Interface changes in a nanobody designed against a GIY-YIG domain-containing protein

Target, a GIY-YIG domain-containing protein from Alphaproteobacteria: MHQPSFVDIMTNKPRGTLYIGVTAELARRVSEHRLLQGRSFTARYNLDRLVWYEPHHAIELAIQRETSLKRYGRAWKIELIEKDNPDWNDLFENIL

Starting nanobody: EVQLVESGGGLVQAGGSLRLSCVASGITISGKLMAWYRQPPGNERDWVATIGINSPAYADSVKGRFTVSRDNAKNTLYLQMNSLEPEDTATYYCWDRKNKIWGQGTLVTVSS

Backbone model:
């Protein structure tokens, strides 16, 4: 069964450190970041809050989008997040 | 106890439009990652569209013609299908990934 790929943005706190990634398994990817907290590189930055995601029908399109987003200035990335998630809520429960 | 019930299918001529509904019970769909799939006669289920918080994605075959949306007050997912083609003939299903639940489907037949 075909499933979409995702571009996502993780953070440690509202308007904090932003980490952009691509995955075909969004719930698993986010769970892995949260479980590694305290024992890995990602624990150093506490990047465990999913604040934005975007489905794409193909992995190559998600990669193109990720590349484009990484070229955005920080202010534009924050605007993107706050358009649909102004309170910086953790969206993990929404994607389970 | 979680149920998804699709409706709105029927027979339509090519170029026509239909709006499918998927009413959910036992769960709240607001903000959840939800999807539409379709199964053409004699074929496997194909992904059609996914909607998250406000960022839907569509399969290439339906781009520009189909729109997924939801009405949180009615706990209902919609698929607006415009410019229908015979190749869109299929049973359409909504999908709840968390609970791994399909609805029973609604048949769309597009005649030439």
């Amino acid at each position: 069964m075909h499933q979409p790929s995702f571009v996502d943005i993780m953070t440690n706190k509202p308007r904090g450190t932003l980490y952009i990634g691509v995955t075909a398994e969004l719930a698993r990817r986010v769970s892995e970041h949260r479980l590694l907290q305290g024992r890995s590189f990602t624990a150093r930055y506490n990047l465990d809050r999913l604040v934005w995601y975007e489905p794409h029908h193909a992995i190559e399109l998600a990669i193109q989008r990720e590349t484009s987003l990484k070229r955005y200035g920080r202010a534009w990335k924050i605007e993107l997040i706050e358009k649909d998630n102004p309170d910086w809520n953790d969206l993990f429960e929404n994607i389970l | 106890e979680v149920q998804l019930v699709e409706s709105g299918g029927g027979l339509v001529q090519a170029g026509g439009s239909l709006r499918l509904s998927c009413v959910a019970s036992g769960i709240t769909i607001s903000g959840k990652l939800m999807a539409w799939y379709r199964q053409p006669p004699g074929n496997e289920r194909d992904w059609v569209a996914t909607i998250g918080i406000n960022s839907p994605a569509y399969a290439d075959s339906v781009k520009g013609r189909f729109t997924v949306s939801r009405d949180n007050a009615k706990n209902t997912l919609y698929l607006q299908m415009n410019s229908l083609e015979p190749e869109d003939t299929a049973t359409y299903y909504c999908w709840d990934r968390k609970n791994k639940i399909w609805g029973q489907g609604t048949l769309v037949t597009v005649s030439s």

The site combined the target's N-terminal segment, including Met1, His2 and Phe6, a strand leading into His57, and a C-terminal region running from Asp84 to Leu96. The binder met it with all three CDRs and with framework residues Tyr37, Trp47, Asp60 and Trp102. Numbering is sequential along each chain, not by an antibody scheme. All structures and outcomes here were computed rather than measured, and real binding may differ.

Each variant was made from the baseline, the best design up to that point. All changes were in the binder, and target residues are identified as such.

1. With Leu33Asn in place, the binder was predicted to bind less well. This CDR1 leucine had rested against target Phe6 and shared a main-chain hydrogen bond with target Asn94. The variant could not be placed with confidence, perhaps because a polar amide is a poor partner for a phenyl ring.

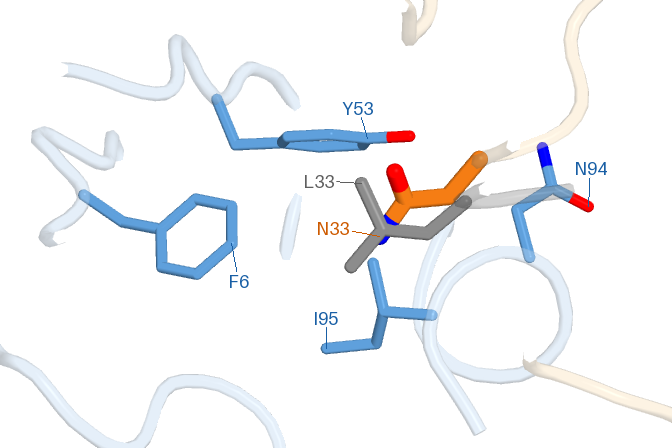
Leu33Asn beside target Phe6, Tyr53, Asn94 and Ile95, with the old side chain gray, the new one orange and target residues blue. The close-ups each come from a single predicted structure, whose polar contacts are dashed; only those that persist from model to model count as bonds in the text.

2. The variant combining Lys32Thr in CDR1 and Arg97Tyr in CDR3 was expected to lose affinity. Lys32 had only grazed target Glu93 and Asn94, while Arg97 had hydrogen-bonded to the backbone of target Ile95. No reliable binding mode emerged, and the effects of the two changes could not be separated.

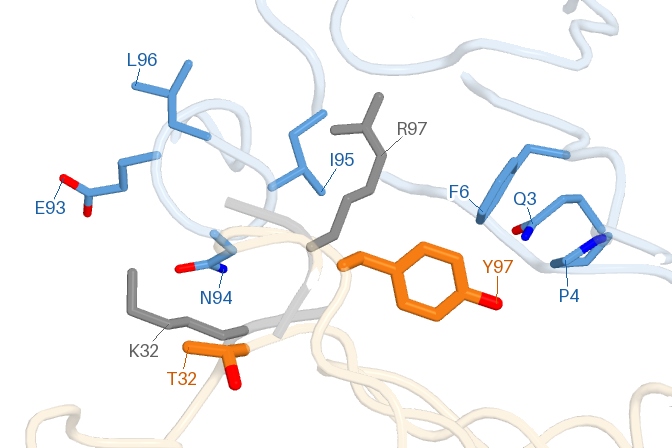
Lys32Thr and Arg97Tyr near target Glu93, Asn94, Ile95 and Leu96.

3. For Leu33Ile, modelled binding worsened. The side chain facing target Phe6 stayed hydrophobic, yet the complex again became uncertain. Isoleucine branches next to the backbone, so shape probably mattered here as well as hydrophobicity.

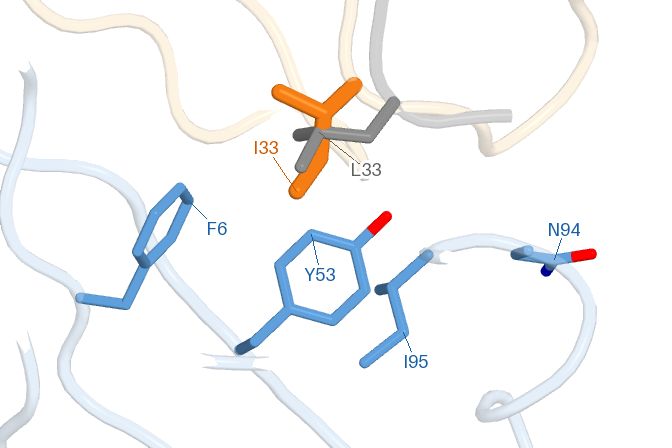
Leu33Ile with target Phe6, Tyr53, Asn94 and Ile95.

4. Set against the baseline, the Gly31Gln and Asn54Tyr variant was a weaker predicted binder. The backbone of Gly31, in CDR1, had hydrogen-bonded to target Asn94, and Asn54, in CDR2, had lain against target Asp84. Both side chains grew, but with no dependable placement of the variant, neither could be singled out.

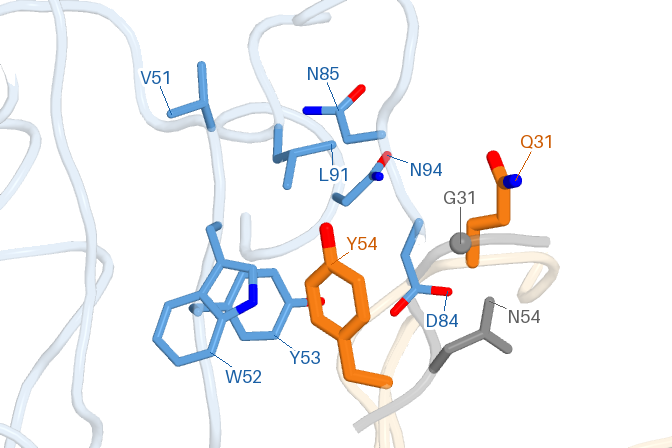
Gly31Gln and Asn54Tyr near target Tyr53, Asp84, Leu91 and Asn94.

5. With Ile53Leu in CDR2, the binder was predicted to bind better. Isoleucine had contacted target Asp84 and Leu91. Leucine kept both, reached target Trp52 and Tyr53, and made a backbone hydrogen bond to that tyrosine. Moving the branch outward probably let it settle against the aromatic residues. Binder Trp47 also gained contact with target His2, while Gly31 lost its bond to target Asn94. This became the baseline.

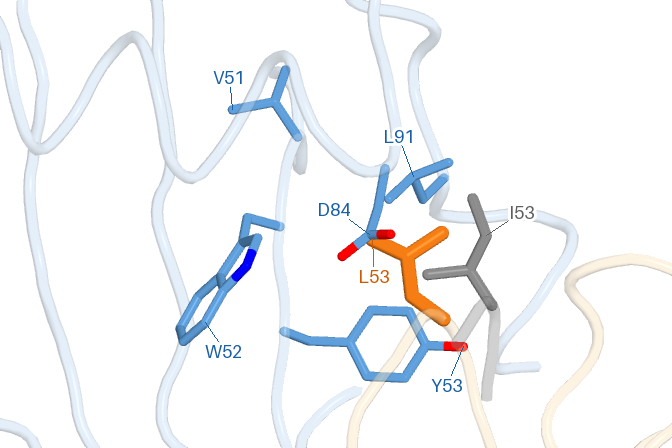
Ile53Leu among target Trp52, Tyr53, Asp84 and Leu91.

6. The Arg97Gln variant was expected to lose a great deal of affinity, and it had no convincing bound arrangement. In this baseline Arg97 only brushed target Gln3, Glu25, Ala27, Ile95 and Leu96. Its positive charge or its reach may have mattered, but such light contacts did not explain so large an effect.

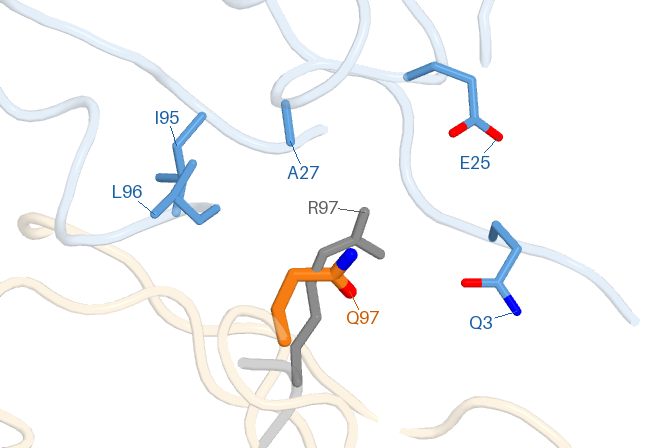
Arg97Gln near target Gln3, Glu25, Ile95 and Leu96.

7. For Gly31Phe, modelled binding improved. Residue 31 kept the backbone hydrogen bond it now made to target Tyr53, and the new ring lay against target Leu91 and Asn94, plausibly covering surface that glycine had left bare. Binder Leu33 gained a backbone bond to target Tyr53 as Leu53 lost its own. Lys32 settled against target Asn94 and Trp95 against target Met1, while Thr50 left target Pro4. Phe31 was carried forward.

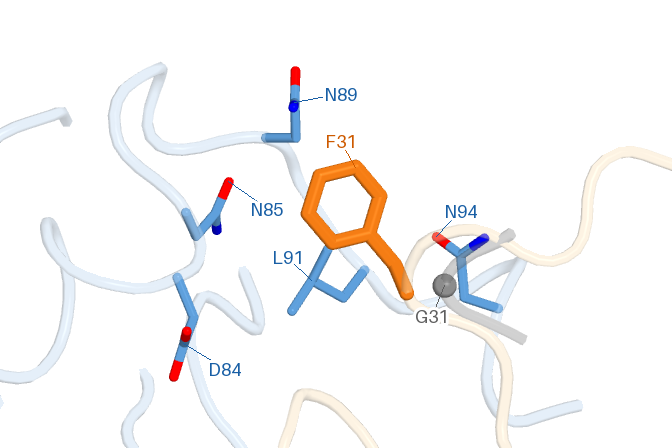
Gly31Phe near target Asn85, Leu91 and Asn94.

8. The Lys32Leu and Arg97Gln variant was a much weaker predicted binder than the baseline. Leu32 contacted target Asn94 as lysine had, and Gln97 still skimmed target Ile95 and Leu96 but no longer Gln3. Binder Lys98 traded its salt bridge with target Glu93 for packing and a hydrogen bond to that residue's backbone. Arg97Gln was a likely contributor, given its earlier result alone.

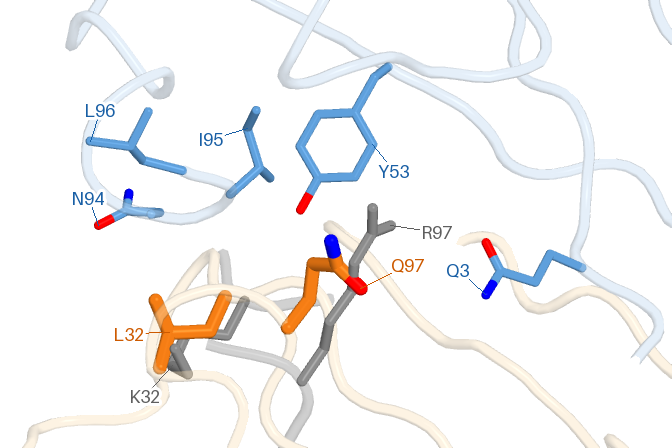
Lys32Leu and Arg97Gln with target Gln3, Asn94, Ile95 and Leu96.

9. With Ser30Lys in CDR1 and Asn54Ser in CDR2, the binder was predicted to bind better. Where Asn54 had simply leaned on target Asp84, Ser54 hydrogen-bonded to it, a natural pairing for a hydroxyl and an aspartate. Lys30 only grazed target Asn94, losing the backbone bond that Ser30 had made, and binder Ser55 lost a hydrogen bond to target Glu54. The new bond was an attractive explanation, but neither change was tested alone. Both entered the baseline.

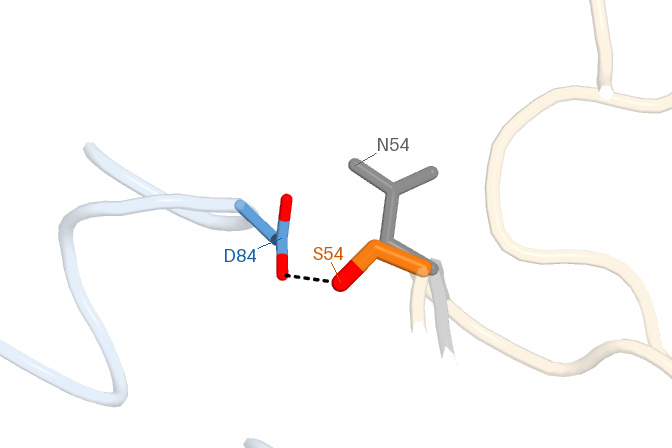
Asn54Ser beside target Asp84.

10. On this new baseline, the Lys32Leu and Arg97Gln variant was again expected to lose much affinity. Leu32 sat more firmly on target Asn94 than lysine had, while Gln97 kept just a faint contact with target Leu96. Binder Ser54 shifted from target Asp84 to target Trp52 and Glu54. The main-chain bond from Leu33 to target Asn94 and the salt bridge from Lys98 to target Glu93 both disappeared, suggesting a disturbance well beyond the changed residues.

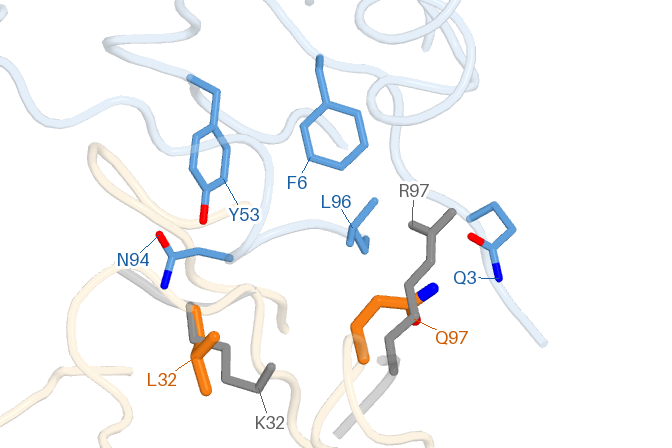
Lys32Leu and Arg97Gln near target Gln3, Phe6, Asn94 and Leu96.

11. For Leu53Ala, modelled binding worsened. Alanine still touched target Tyr53 but no longer reached target Trp52, Asp84 or Leu91, and neighbouring Ser54 lost its bond to target Asp84. A methyl group was probably too small for this space, despite new contacts from Lys30 to target Asn94 and from Ser54 to target Trp52.

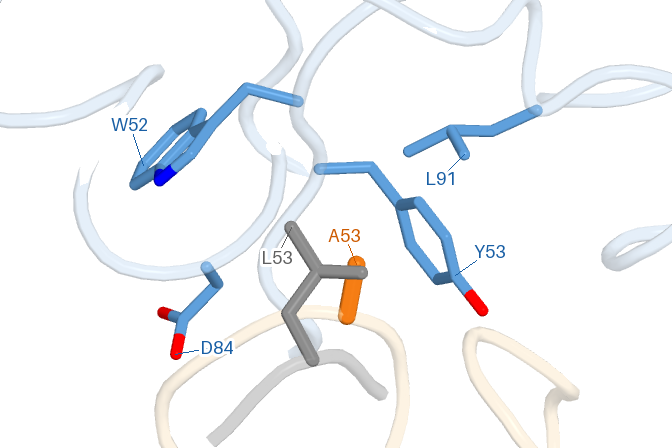
Leu53Ala among target Trp52, Tyr53, Asp84 and Leu91.

12. The Leu53Lys variant was a far weaker predicted binder than the baseline, with no trustworthy position on the target. Although target Asp84 offered a possible partner for the charge, leucine's other neighbours were target Trp52, Tyr53 and Leu91. Placing an ammonium group among them was probably costly.

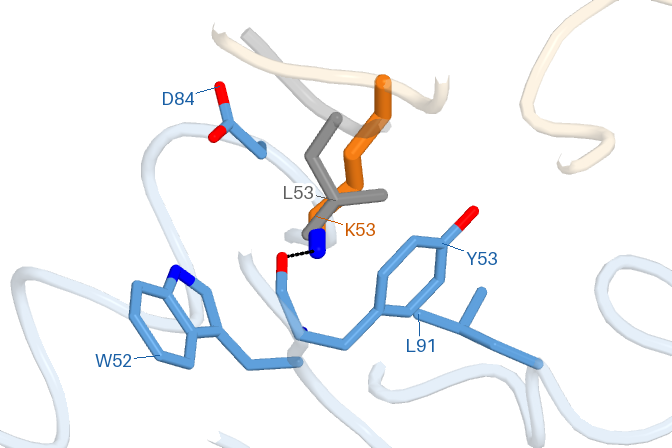
Leu53Lys with target Trp52, Tyr53, Asp84 and Leu91.

13. With Phe31Gly restoring the original residue, the binder was predicted to bind much less well. The backbone bond to target Tyr53 survived, but the ring's contacts with target Asn85, Leu91 and Asn94 went. Binder Leu33 and Tyr37 lost hydrogen bonds to target Tyr53 and His2 respectively, and Trp95 left target Met1, with only some new packing elsewhere in return. The ring seemed to help seat the whole binder.

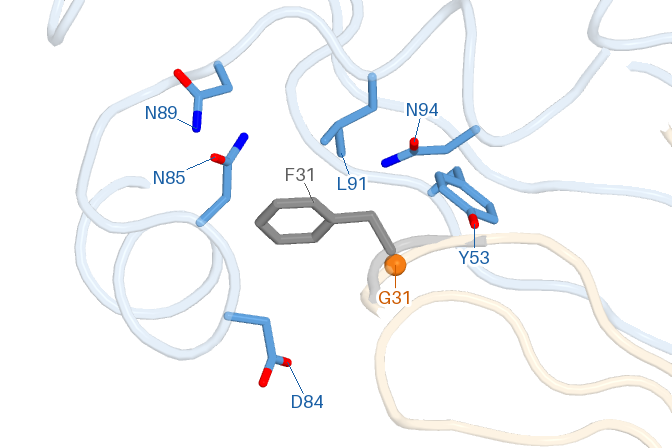
Phe31Gly near target Tyr53, Asn85, Leu91 and Asn94.

14. The Gly52Ser variant was expected to lose affinity. This CDR2 glycine had hardly touched target Tyr53 and Pro55, whereas serine pressed against both and hydrogen-bonded to the tyrosine's backbone. However, Leu33 lost its main-chain bond with target Asn94, and Lys98 its salt bridge with target Glu93. Even a small side chain here may have shifted the binder enough to outweigh the local gains.

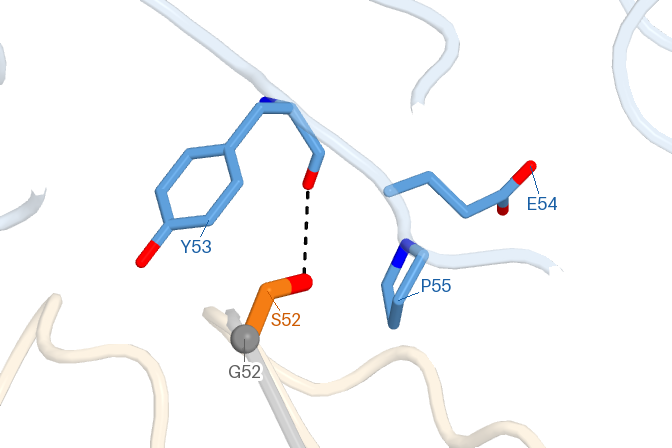
Gly52Ser beside target Tyr53, Glu54 and Pro55.

15. For Gly52Trp with Ala57Asn, both in CDR2, modelled binding worsened sharply and no credible complex was obtained. Ala57 had fitted against target Pro55 and His56, and Gly52 lay close to the same strand. Crowding by tryptophan would be consistent with the serine result, although the asparagine could also have contributed.

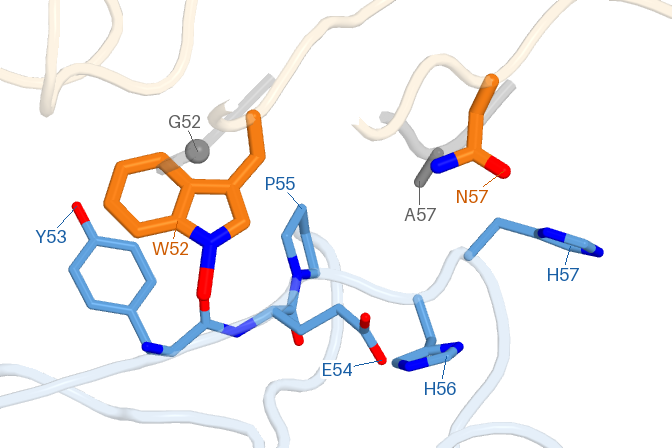
Gly52Trp and Ala57Asn along target Tyr53, Pro55 and His56.

16. The Leu33Ile variant, now made on the current baseline, was a weaker predicted binder. This time it could be placed, with isoleucine against target Phe6, Tyr53 and Ile95. It lacked leucine's backbone hydrogen bonds to target Tyr53 and Asn94, however, and the salt bridge from Lys98 to target Glu93 was lost. Branching near the main chain may have bought packing at the expense of hydrogen-bond geometry.

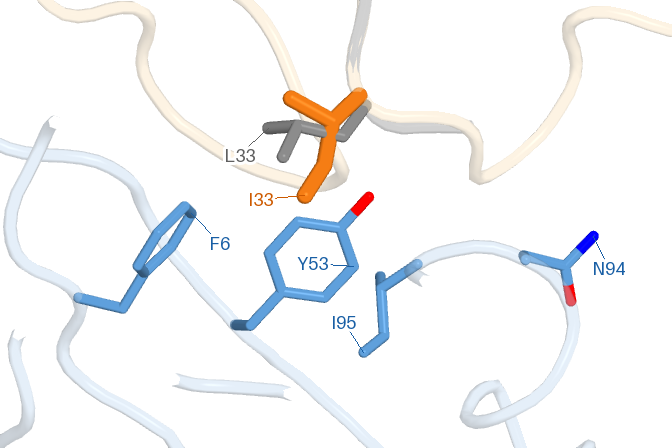
Leu33Ile among target Phe6, Tyr53, Asn94 and Ile95.

17. With Lys32Leu in CDR1 and Lys100Asn in CDR3, the binder was predicted to bind less well. Position 100 had no steady target contact before or after, and Leu32 again lay on target Asn94. As in variant 10, Leu33 lost its main-chain bond with target Asn94 and Ser54 turned away from target Asp84. Leu53 also left target Leu91. The recurring losses hinted at Lys32Leu, but that change was never isolated.

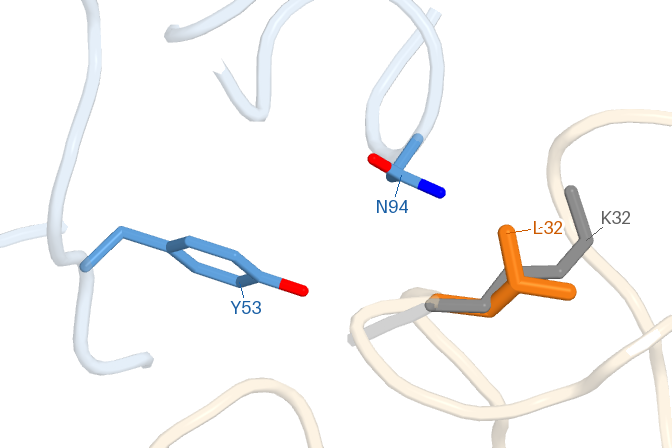
Lys32Leu with target Tyr53 and Asn94.

The best design was variant 9, carrying Ser30Lys, Gly31Phe, Ile53Leu and Asn54Ser. It was predicted to bind far better than the starting nanobody, with moderate confidence in the modelled interface.

Final nanobody: EVQLVESGGGLVQAGGSLRLSCVASGITIKFKLMAWYRQPPGNERDWVATIGLSSPAYADSVKGRFTVSRDNAKNTLYLQMNSLEPEDTATYYCWDRKNKIWGQGTLVTVSS

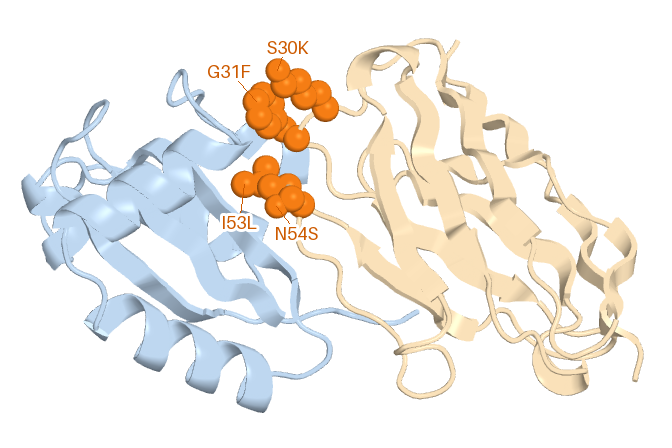
The whole final complex, with the target pale blue, the binder pale orange and the side chains that differ from the start as orange spheres.

For this target, the predictions favored well-fitted hydrophobic side chains at three binder positions. These were an aromatic ring at 31 over target Asn85, Leu91 and Asn94, leucine at 53 against target Trp52, Tyr53, Asp84 and Leu91, and leucine at 33 on target Phe6, with its backbone bonded to target Tyr53 and Asn94. They also favored glycine at 52, arginine at 97 and, only as a tested pair, Lys30 with a Ser54 that hydrogen-bonded to target Asp84.

Around this core, binder Lys98 paired with target Glu93, Thr50 and Ala57 lay on target Pro55, and Tyr37, Trp47, Trp95 and Trp102 held the target's N-terminus. Of these, only Ala57 was varied, and never alone.

The predictions argued against isoleucine or asparagine at 33, a small or charged residue at 53, a bare glycine at 31 and a side chain at 52. Replacing Lys32 also went with weaker modelled binding, though always alongside another change. Extra packing was not favored where it came with the loss of the binder's main-chain bond to target Asn94 or its salt bridge to target Glu93.